# Designing a minibinder against UPF0473 protein LSL_1108

The surface this binder covers on UPF0473 protein LSL_1108, from Ligilactobacillus salivarius, consists of an exposed strand, a neighbouring helix and nearby loops, including the C-terminal tail. The binder has 79 residues, and its variants are compared here as a ranked series. All structures and binding outcomes are computed predictions, not laboratory measurements.

Target sequence: MAKQNQDENLITLVDEQGNETLYQELFNFHSDDYDKSYILLIPAGSEPEEQVDVLAFAFNPDENDDSQDYELFDIESDEEWEMVEGVLDTFLNDENMR

Starting binder: DPYTFEIAFDGLIFTVPEANLEWFLFRIMNQIGIDVKKISDEDLEKFIDYLEEKREKNGGRPVEFTKKEIKKEIKKIMN

Folding the sequences together gives this model.
Amino acid sequence: MAKQNQDENLITLVDEQGNETLYQELFNFHSDDYDKSYILLIPAGSEPEEQVDVLAFAFNPDENDDSQDYELFDIESDEEWEMVEGVLDTFLNDENMR
Amino acid sequence: DPYTFEIAFDGLIFTVPEANLEWFLFRIMNQIGIDVKKISDEDLEKFIDYLEEKREKNGGRPVEFTKKEIKKEIKKIMN
């Protein structure tokens, strides 16, 4: 009954030029205030402790019926962004472990 | 199938992949002022019990199994 590392939750993002870039899930969370879930991504192969760019999206987990092909949506309101940024500061902005 | 853990913190419900759990717990402990190198075993157990109590509301995995795994991850941080 080992707990072990897997492929993580890898997600492929495709830009407007068709370039595919792999990201991995840092974590996700749900806000009852907005009735939405948010997922945080870092580049695949990165460590959470590293200074890397973090991407944030909204998503809907209710129809998670198979292979984790989430539809990701832009976070549109400034209020939501401020909440998400506050969450990120909790986990990433702890004096950068100085 | 990767395991994930549900953790209630700061009024939110987080879902954390197992691969990131050690880091995630370390950040929570730092945020609430727990010094992982100075915490007693007794206070560590209370913290773990608190996290599991919040998760249990959602009908998740057995509490005993989850607490054991969380304790294991925190012990890694302490070393």

The binder's second strand pairs with the target's strand, with backbone hydrogen bonds from I13 and T15 to target H30 and N28. Binder F14, W23 and F24 gather around target F27 and F91, while binder R27 reaches toward the tail. Edits always refer to binder residues.

## Trial 1: E18D, E69Y

What follows from E18D in the first helix and E69Y in the third?

Result: The prediction is essentially unchanged, and neither edit is kept. D18 forms a salt bridge with target K3, which E18 only grazes, but no net benefit follows. Position 69 has no lasting target contact in either form.

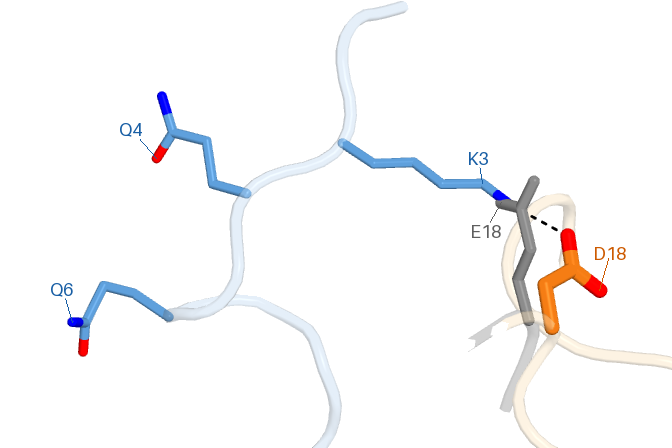
E18D is shown near target K3, Q4 and Q6, with the old side chain gray, the new one orange and target residues blue. Only one of the repeated predictions is pictured each time, with dashes for its possible hydrogen bonds; the text goes by what most predictions agree on, which may be fewer bonds.

## Trial 2: D1S, I13T, A19K, Q31H

How does the binder fare with D1S at its N-terminus, I13T in the pairing strand, and A19K and Q31H in the first helix?

Result: The modelled interface improves, making this the best design so far. K19 adds a hydrogen bond to target Q24 that alanine's side chain cannot make. T13 retains the backbone bond to target H30, H31 still rests against target T90, and position 1 stays free. Elsewhere, binder G11 pairs with target D32 and binder D41 forms a salt bridge with target R98. These polar links may explain the gain, though no single edit can be credited.

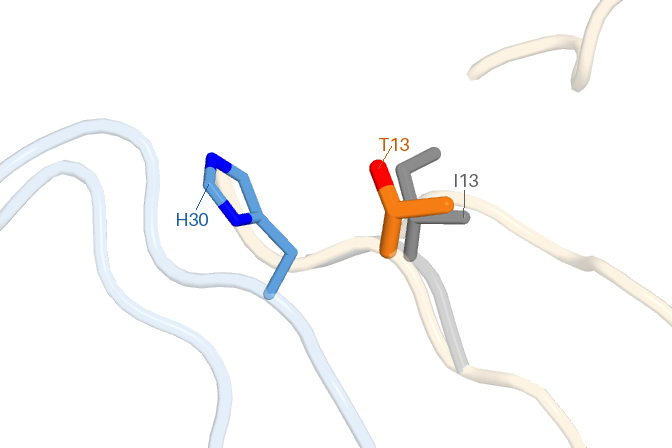
I13T is shown beside target H30.

## Trial 3: F24W, H31Q

What happens when the first helix takes F24W and the reversion H31Q?

Result: The variant ranks about level and is set aside. W24 keeps phenylalanine's contact with target F27 but loses F91. Binder Q31 moves from target T90 to F91, which binder I7 and F9 also reach, so the rearrangements may offset one another.

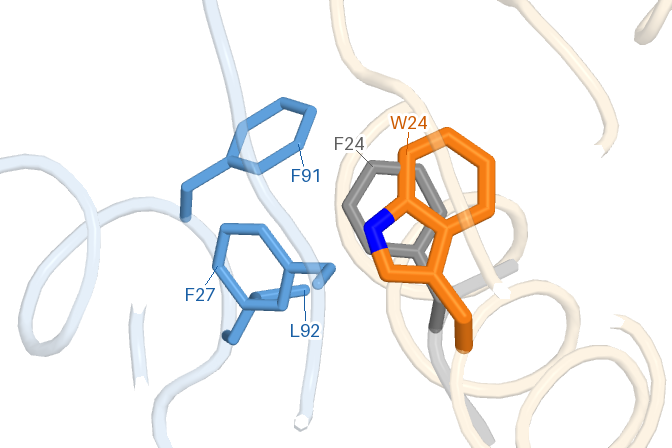
F24W appears with target F27, F91 and L92.

## Trial 4: T15L, N20Y, N30V, D41W

What is the effect of replacing four polar side chains through T15L, N20Y, N30V and D41W?

Result: The modelled interaction gets weaker. In the first helix, Y20 bonds to target Q24 but gives up asparagine's hydrogen bonds to the backbone of target E25 and L26. In the second, W41 loses the salt bridge to target R98. L15 and V30 keep their partners, so the lost polar links are plausible causes.

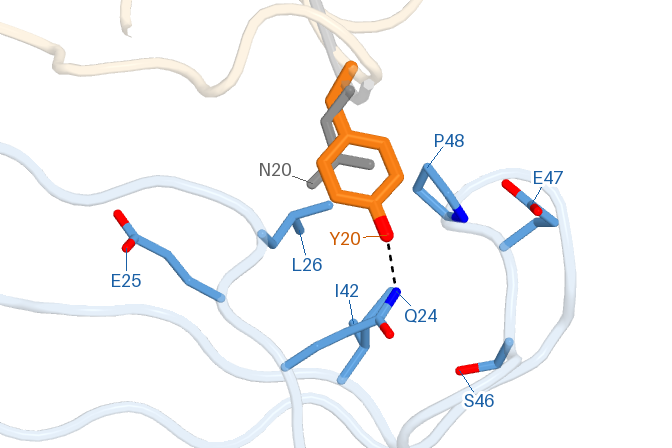
N20Y is shown among target Q24, E25, L26 and P48.

## Trial 5: E22D, F26L, M29F, K37S

Do E22D, F26L and M29F in the first helix, with K37S in the following loop, shift the prediction?

Result: They make no clear difference and are not kept. L26 loses phenylalanine's packing against target R98, and S37 loses lysine's against target N96. Positions 22 and 29 have little or no target contact either way. The lost tail contacts appear dispensable in this combination.

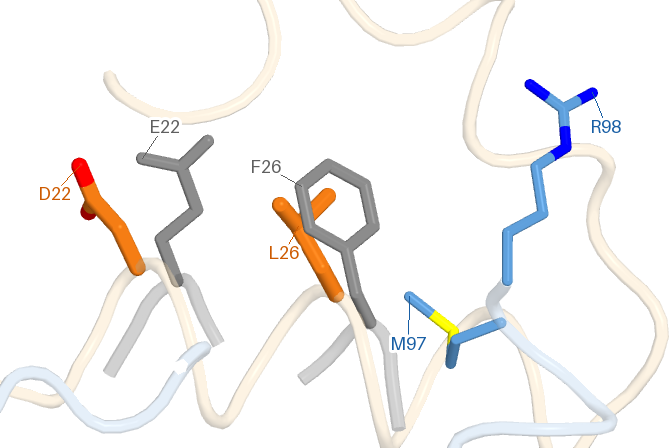
F26L and E22D appear near target M97 and R98.

## Trial 6: F14Y, T15L, K19N, R27M

How do the strand edits F14Y and T15L combine with the helix edits K19N and R27M?

Result: This variant comes out behind in the prediction. Y14 keeps the same target neighbours, and L15 preserves strand pairing. N19 drops the bond to target Q24. M27 still lies against target F91 and M97, but cannot reproduce arginine's bonds to the F91 and N93 backbone or its salt bridge with D94. The polar losses may be responsible.

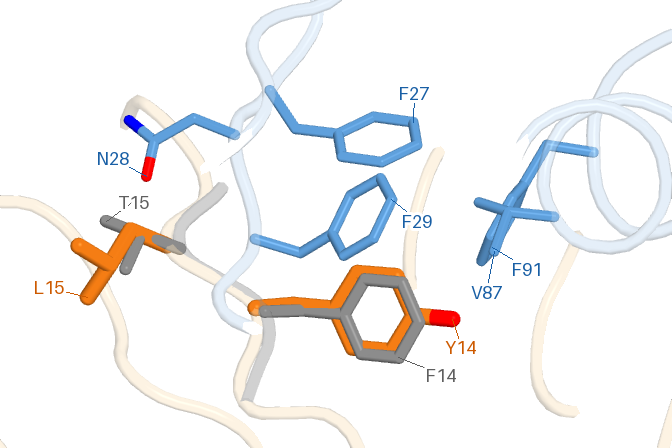
F14Y and T15L are shown with target F27, N28, F29, V87 and F91.

## Trial 7: L12V

What does L12V do in the pairing strand?

Result: The modelled interface deteriorates. Leucine touches target F29 and S31, whereas the shorter valine, which branches close to the backbone, reaches only F29. Reach or shape may matter here.

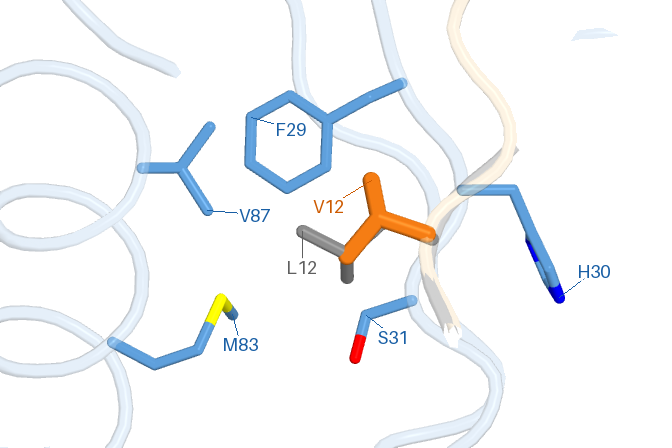
L12V appears beside target F29, H30 and S31.

## Trial 8: L12Q

What does L12Q do at the same position?

Result: The prediction holds about steady, and leucine stays. Glutamine also touches target F29 without S31, so losing S31 cannot by itself explain valine's outcome. A longer side chain without valine's early branch may count for more than hydrophobicity.

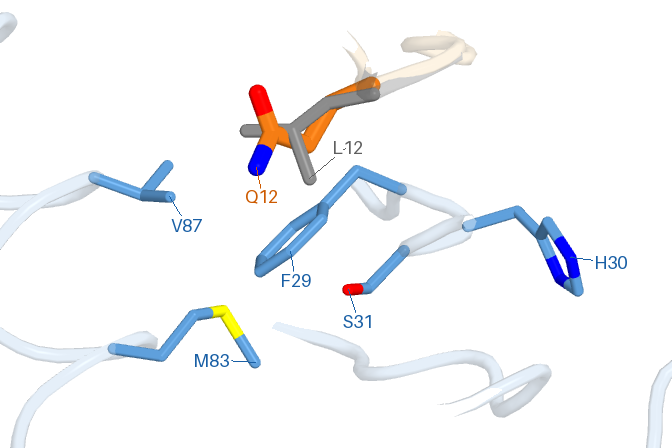
L12Q appears beside target F29, H30 and S31.

## Trial 9: R27Q, D41Q

What comes of removing two charges from the helices with R27Q and D41Q?

Result: There is no clear predicted change, and the edits are not retained. Q27 stays against target F91 but loses arginine's backbone hydrogen bonds, its salt bridge to target D94 and its contact with M97. Q41 loses the bridge to target R98. The contacts do not readily explain why this costs so little.

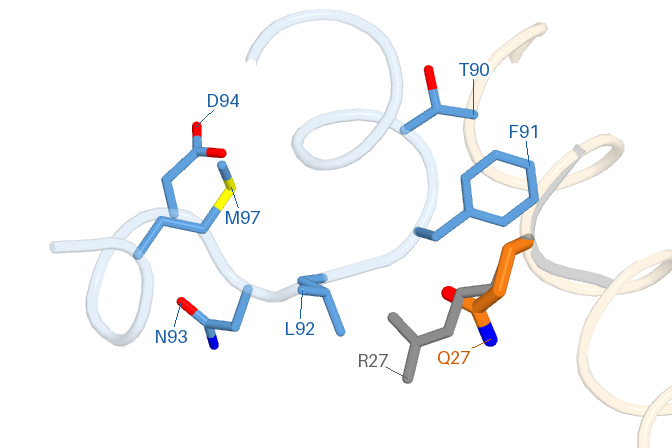
R27Q is shown with target F91, N93, D94 and M97.

## Trial 10: I28L

Does moving a side-chain branch with I28L, in the first helix, matter?

Result: It brings a predicted gain, and L28 joins the best design so far. Both isomers contact target F91, but binder W23 now also reaches target L92. Leucine's shape may let the neighbouring hydrophobic residues settle together more closely.

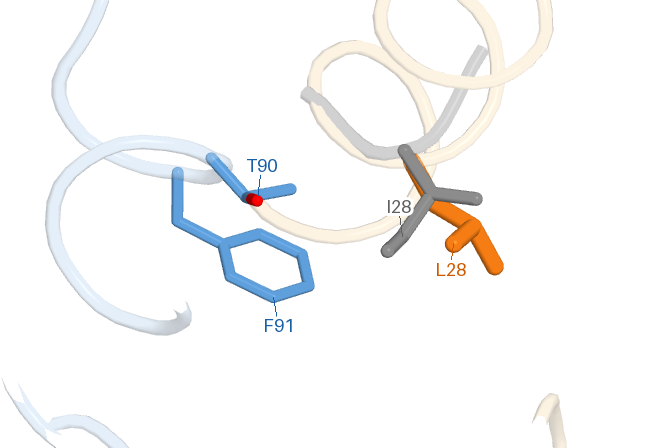
I28L appears next to target T90 and F91.

## Trial 11: P17Y, S40D

How does the design respond to P17Y at the end of the pairing strand and S40D in a loop?

Result: It ranks much the same, so neither edit carries forward. Proline lies against target E25, L26 and F27. Tyrosine keeps E25 and trades the others for target E8 and N9, apparently an even exchange. D40 loses serine's marginal contact with target R98.

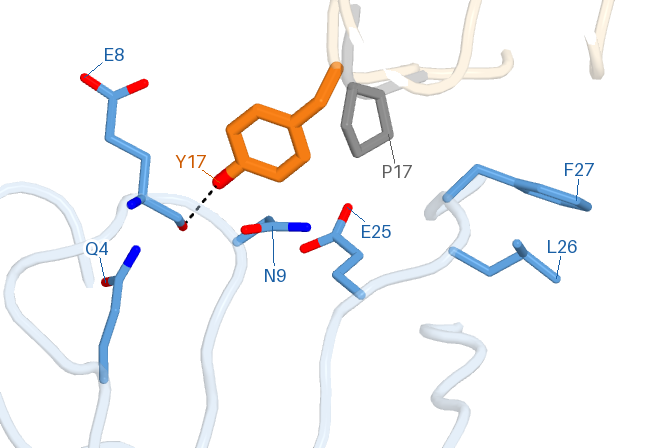
P17Y is shown with target E8, N9, E25, L26 and F27.

## Trial 12: P17L

What about P17L alone?

Result: The modelled interaction is about as strong as before, and proline remains. Of proline's partners, leucine keeps only target E25, while the binder's N-terminus picks up target Q4. Position 17 seems to tolerate quite different shapes.

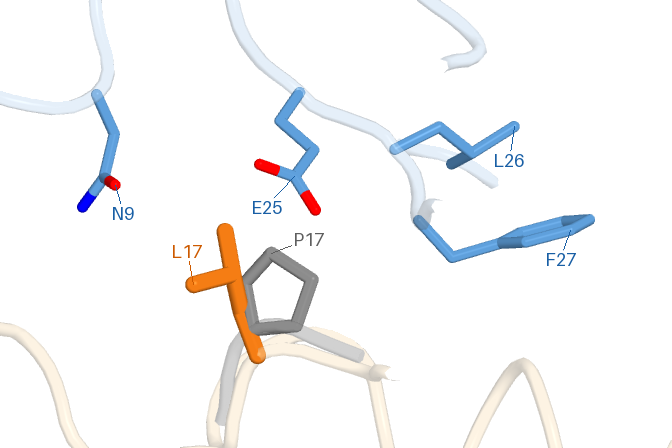
P17L appears with target N9, E25, L26 and F27.

## Trial 13: Y3E, F26L, E42K, L44I

Where do Y3E near the N-terminus, F26L in the first helix, and E42K and L44I in the second leave the design?

Result: They produce a predicted loss. Y3 has no stable target contact, but E3 places a negative charge near target E8, which may repel it. L26 gives up the contact with target R98, and positions 42 and 44 stay off the interface. The cause is not isolated.

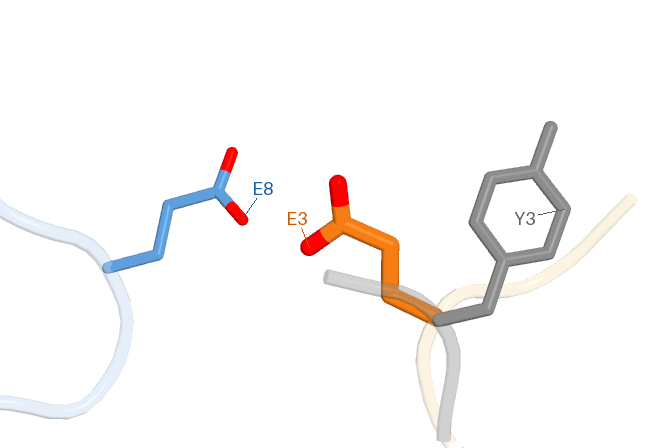
Y3E is shown near target E8.

## Trial 14: W23M, N30L

What happens with W23M and N30L along the first helix?

Result: The modelled interaction weakens. Tryptophan's broad ring spans target L26, F27, P48, E49, F91 and L92, while methionine retains only P48. L30 extends its packing from target M97 to N96 and R98. Losing the ring is the likelier cause, although the edits are tested together.

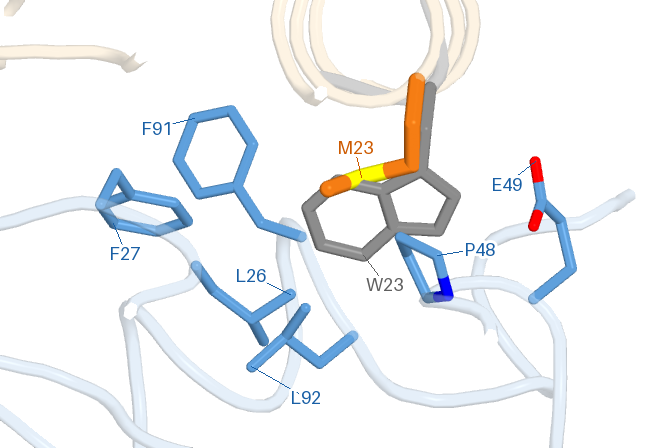
W23M appears among target L26, F27, P48, E49, F91 and L92.

## Trial 15: R27K

How does R27K, which exchanges one positive side chain for another, compare?

Result: Lysine comes out behind in the prediction. It touches target F91 but loses M97 and the backbone bonds to F91 and N93. Binder W23 and L28 also lose contact with target L92 and F91, respectively. Glutamine lacks those bonds too without a clear penalty in trial 9, so disturbed packing nearby may be part of the explanation.

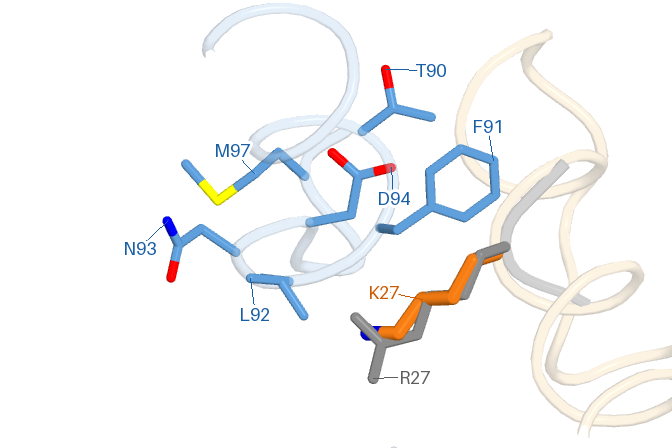
R27K is shown with target F91, L92, N93 and M97.

## Trial 16: T15S, R27L, L28Y, D41W

What is the joint effect of T15S in the strand and R27L, L28Y and D41W in the helices?

Result: The modelled interface deteriorates. S15 preserves pairing with target N28. L27 keeps arginine's packing but not its hydrogen bonds, and W41 loses the bridge to target R98. The bulkier Y28 still meets target F91 while binder W23 no longer does, which could reflect crowding. Any of these changes may contribute.

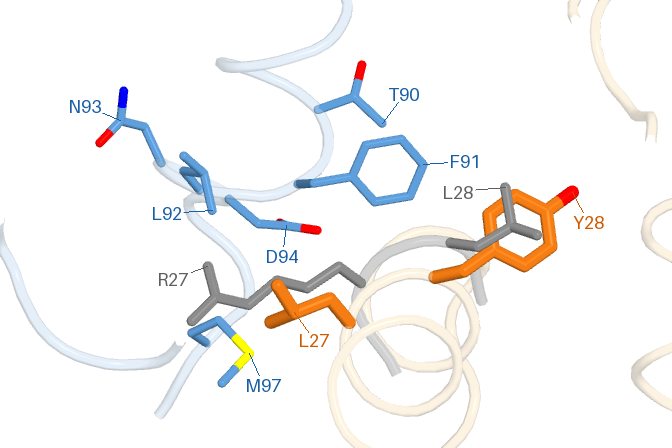
R27L and L28Y appear with target T90, F91, N93 and M97.

## Trial 17: F26L, N30R

How do F26L and N30R in the first helix affect the design?

Result: The modelled interaction gets stronger, and both edits are kept. N30 simply rests against target M97, whereas R30 also packs against target N93 and hydrogen-bonds to the backbone of T90, N93 and E95. Arginine's long reach and multiple donors suit exposed carbonyls around a helix end. L26 only brushes the tail where phenylalanine packs against target R98. R30 is therefore the likelier contributor, though it is not tested alone.

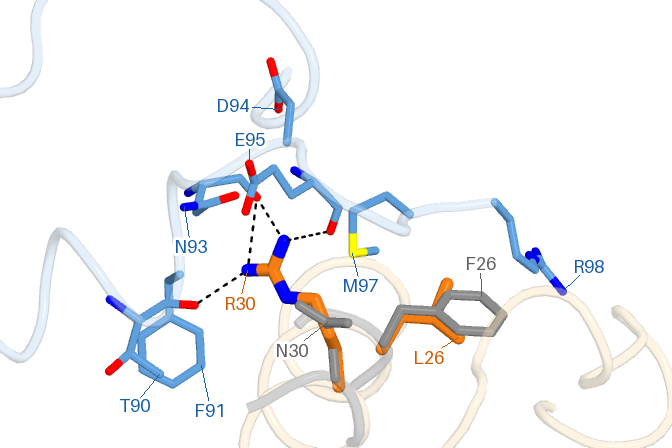
N30R and F26L are shown with target T90, N93, E95, M97 and R98.

## The assembled design

The overall best is the trial 17 design, carrying D1S, I13T, A19K, F26L, I28L, N30R and Q31H. It comes out far ahead of the start in the prediction, and its interface is modelled with confidence.

Final binder: SPYTFEIAFDGLTFTVPEKNLEWFLLRLMRHIGIDVKKISDEDLEKFIDYLEEKREKNGGRPVEFTKKEIKKEIKKIMN

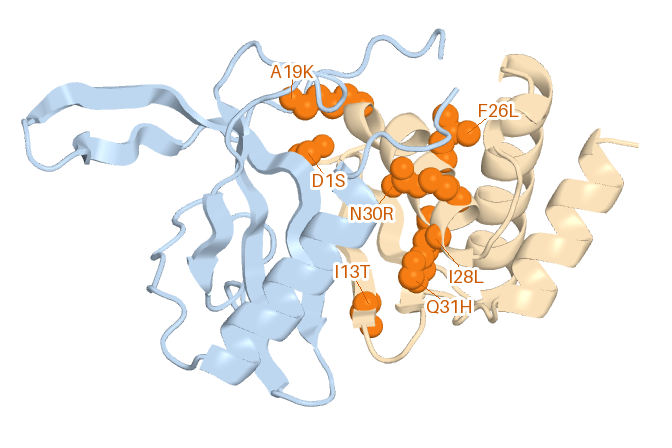
The whole final complex is shown with the target pale blue, the binder pale orange and the side chains that differ from the start as orange spheres.

## What this target wants from a binder

The predictions favor a paired strand beside a hydrophobic cluster. Binder positions 11, 13 and 15 bond through their backbones to target D32, H30 and N28. The binder's aromatic F14, W23 and F24 cover target F27 and F91. Leucine is preferred to isoleucine at 28, perhaps indirectly, since its own contact with F91 is absent from the final model. Position 12 accepts leucine or glutamine, and position 17 is tolerant.

Around this core, the favored designs offer hydrogen-bond donors: binder K19 to target Q24, N20 to the backbone of target E25 and L26, and R27 and R30 to the backbone where the target's helix becomes its tail.

The predictions argue most directly against valine at 12 and lysine at 27. Less certainly, because the evidence comes from combined edits, they disfavor methionine at 23, tyrosine at 20 or 28, hydrophobic replacements at 27, 30 or 41, and a negative charge at 3 near target E8.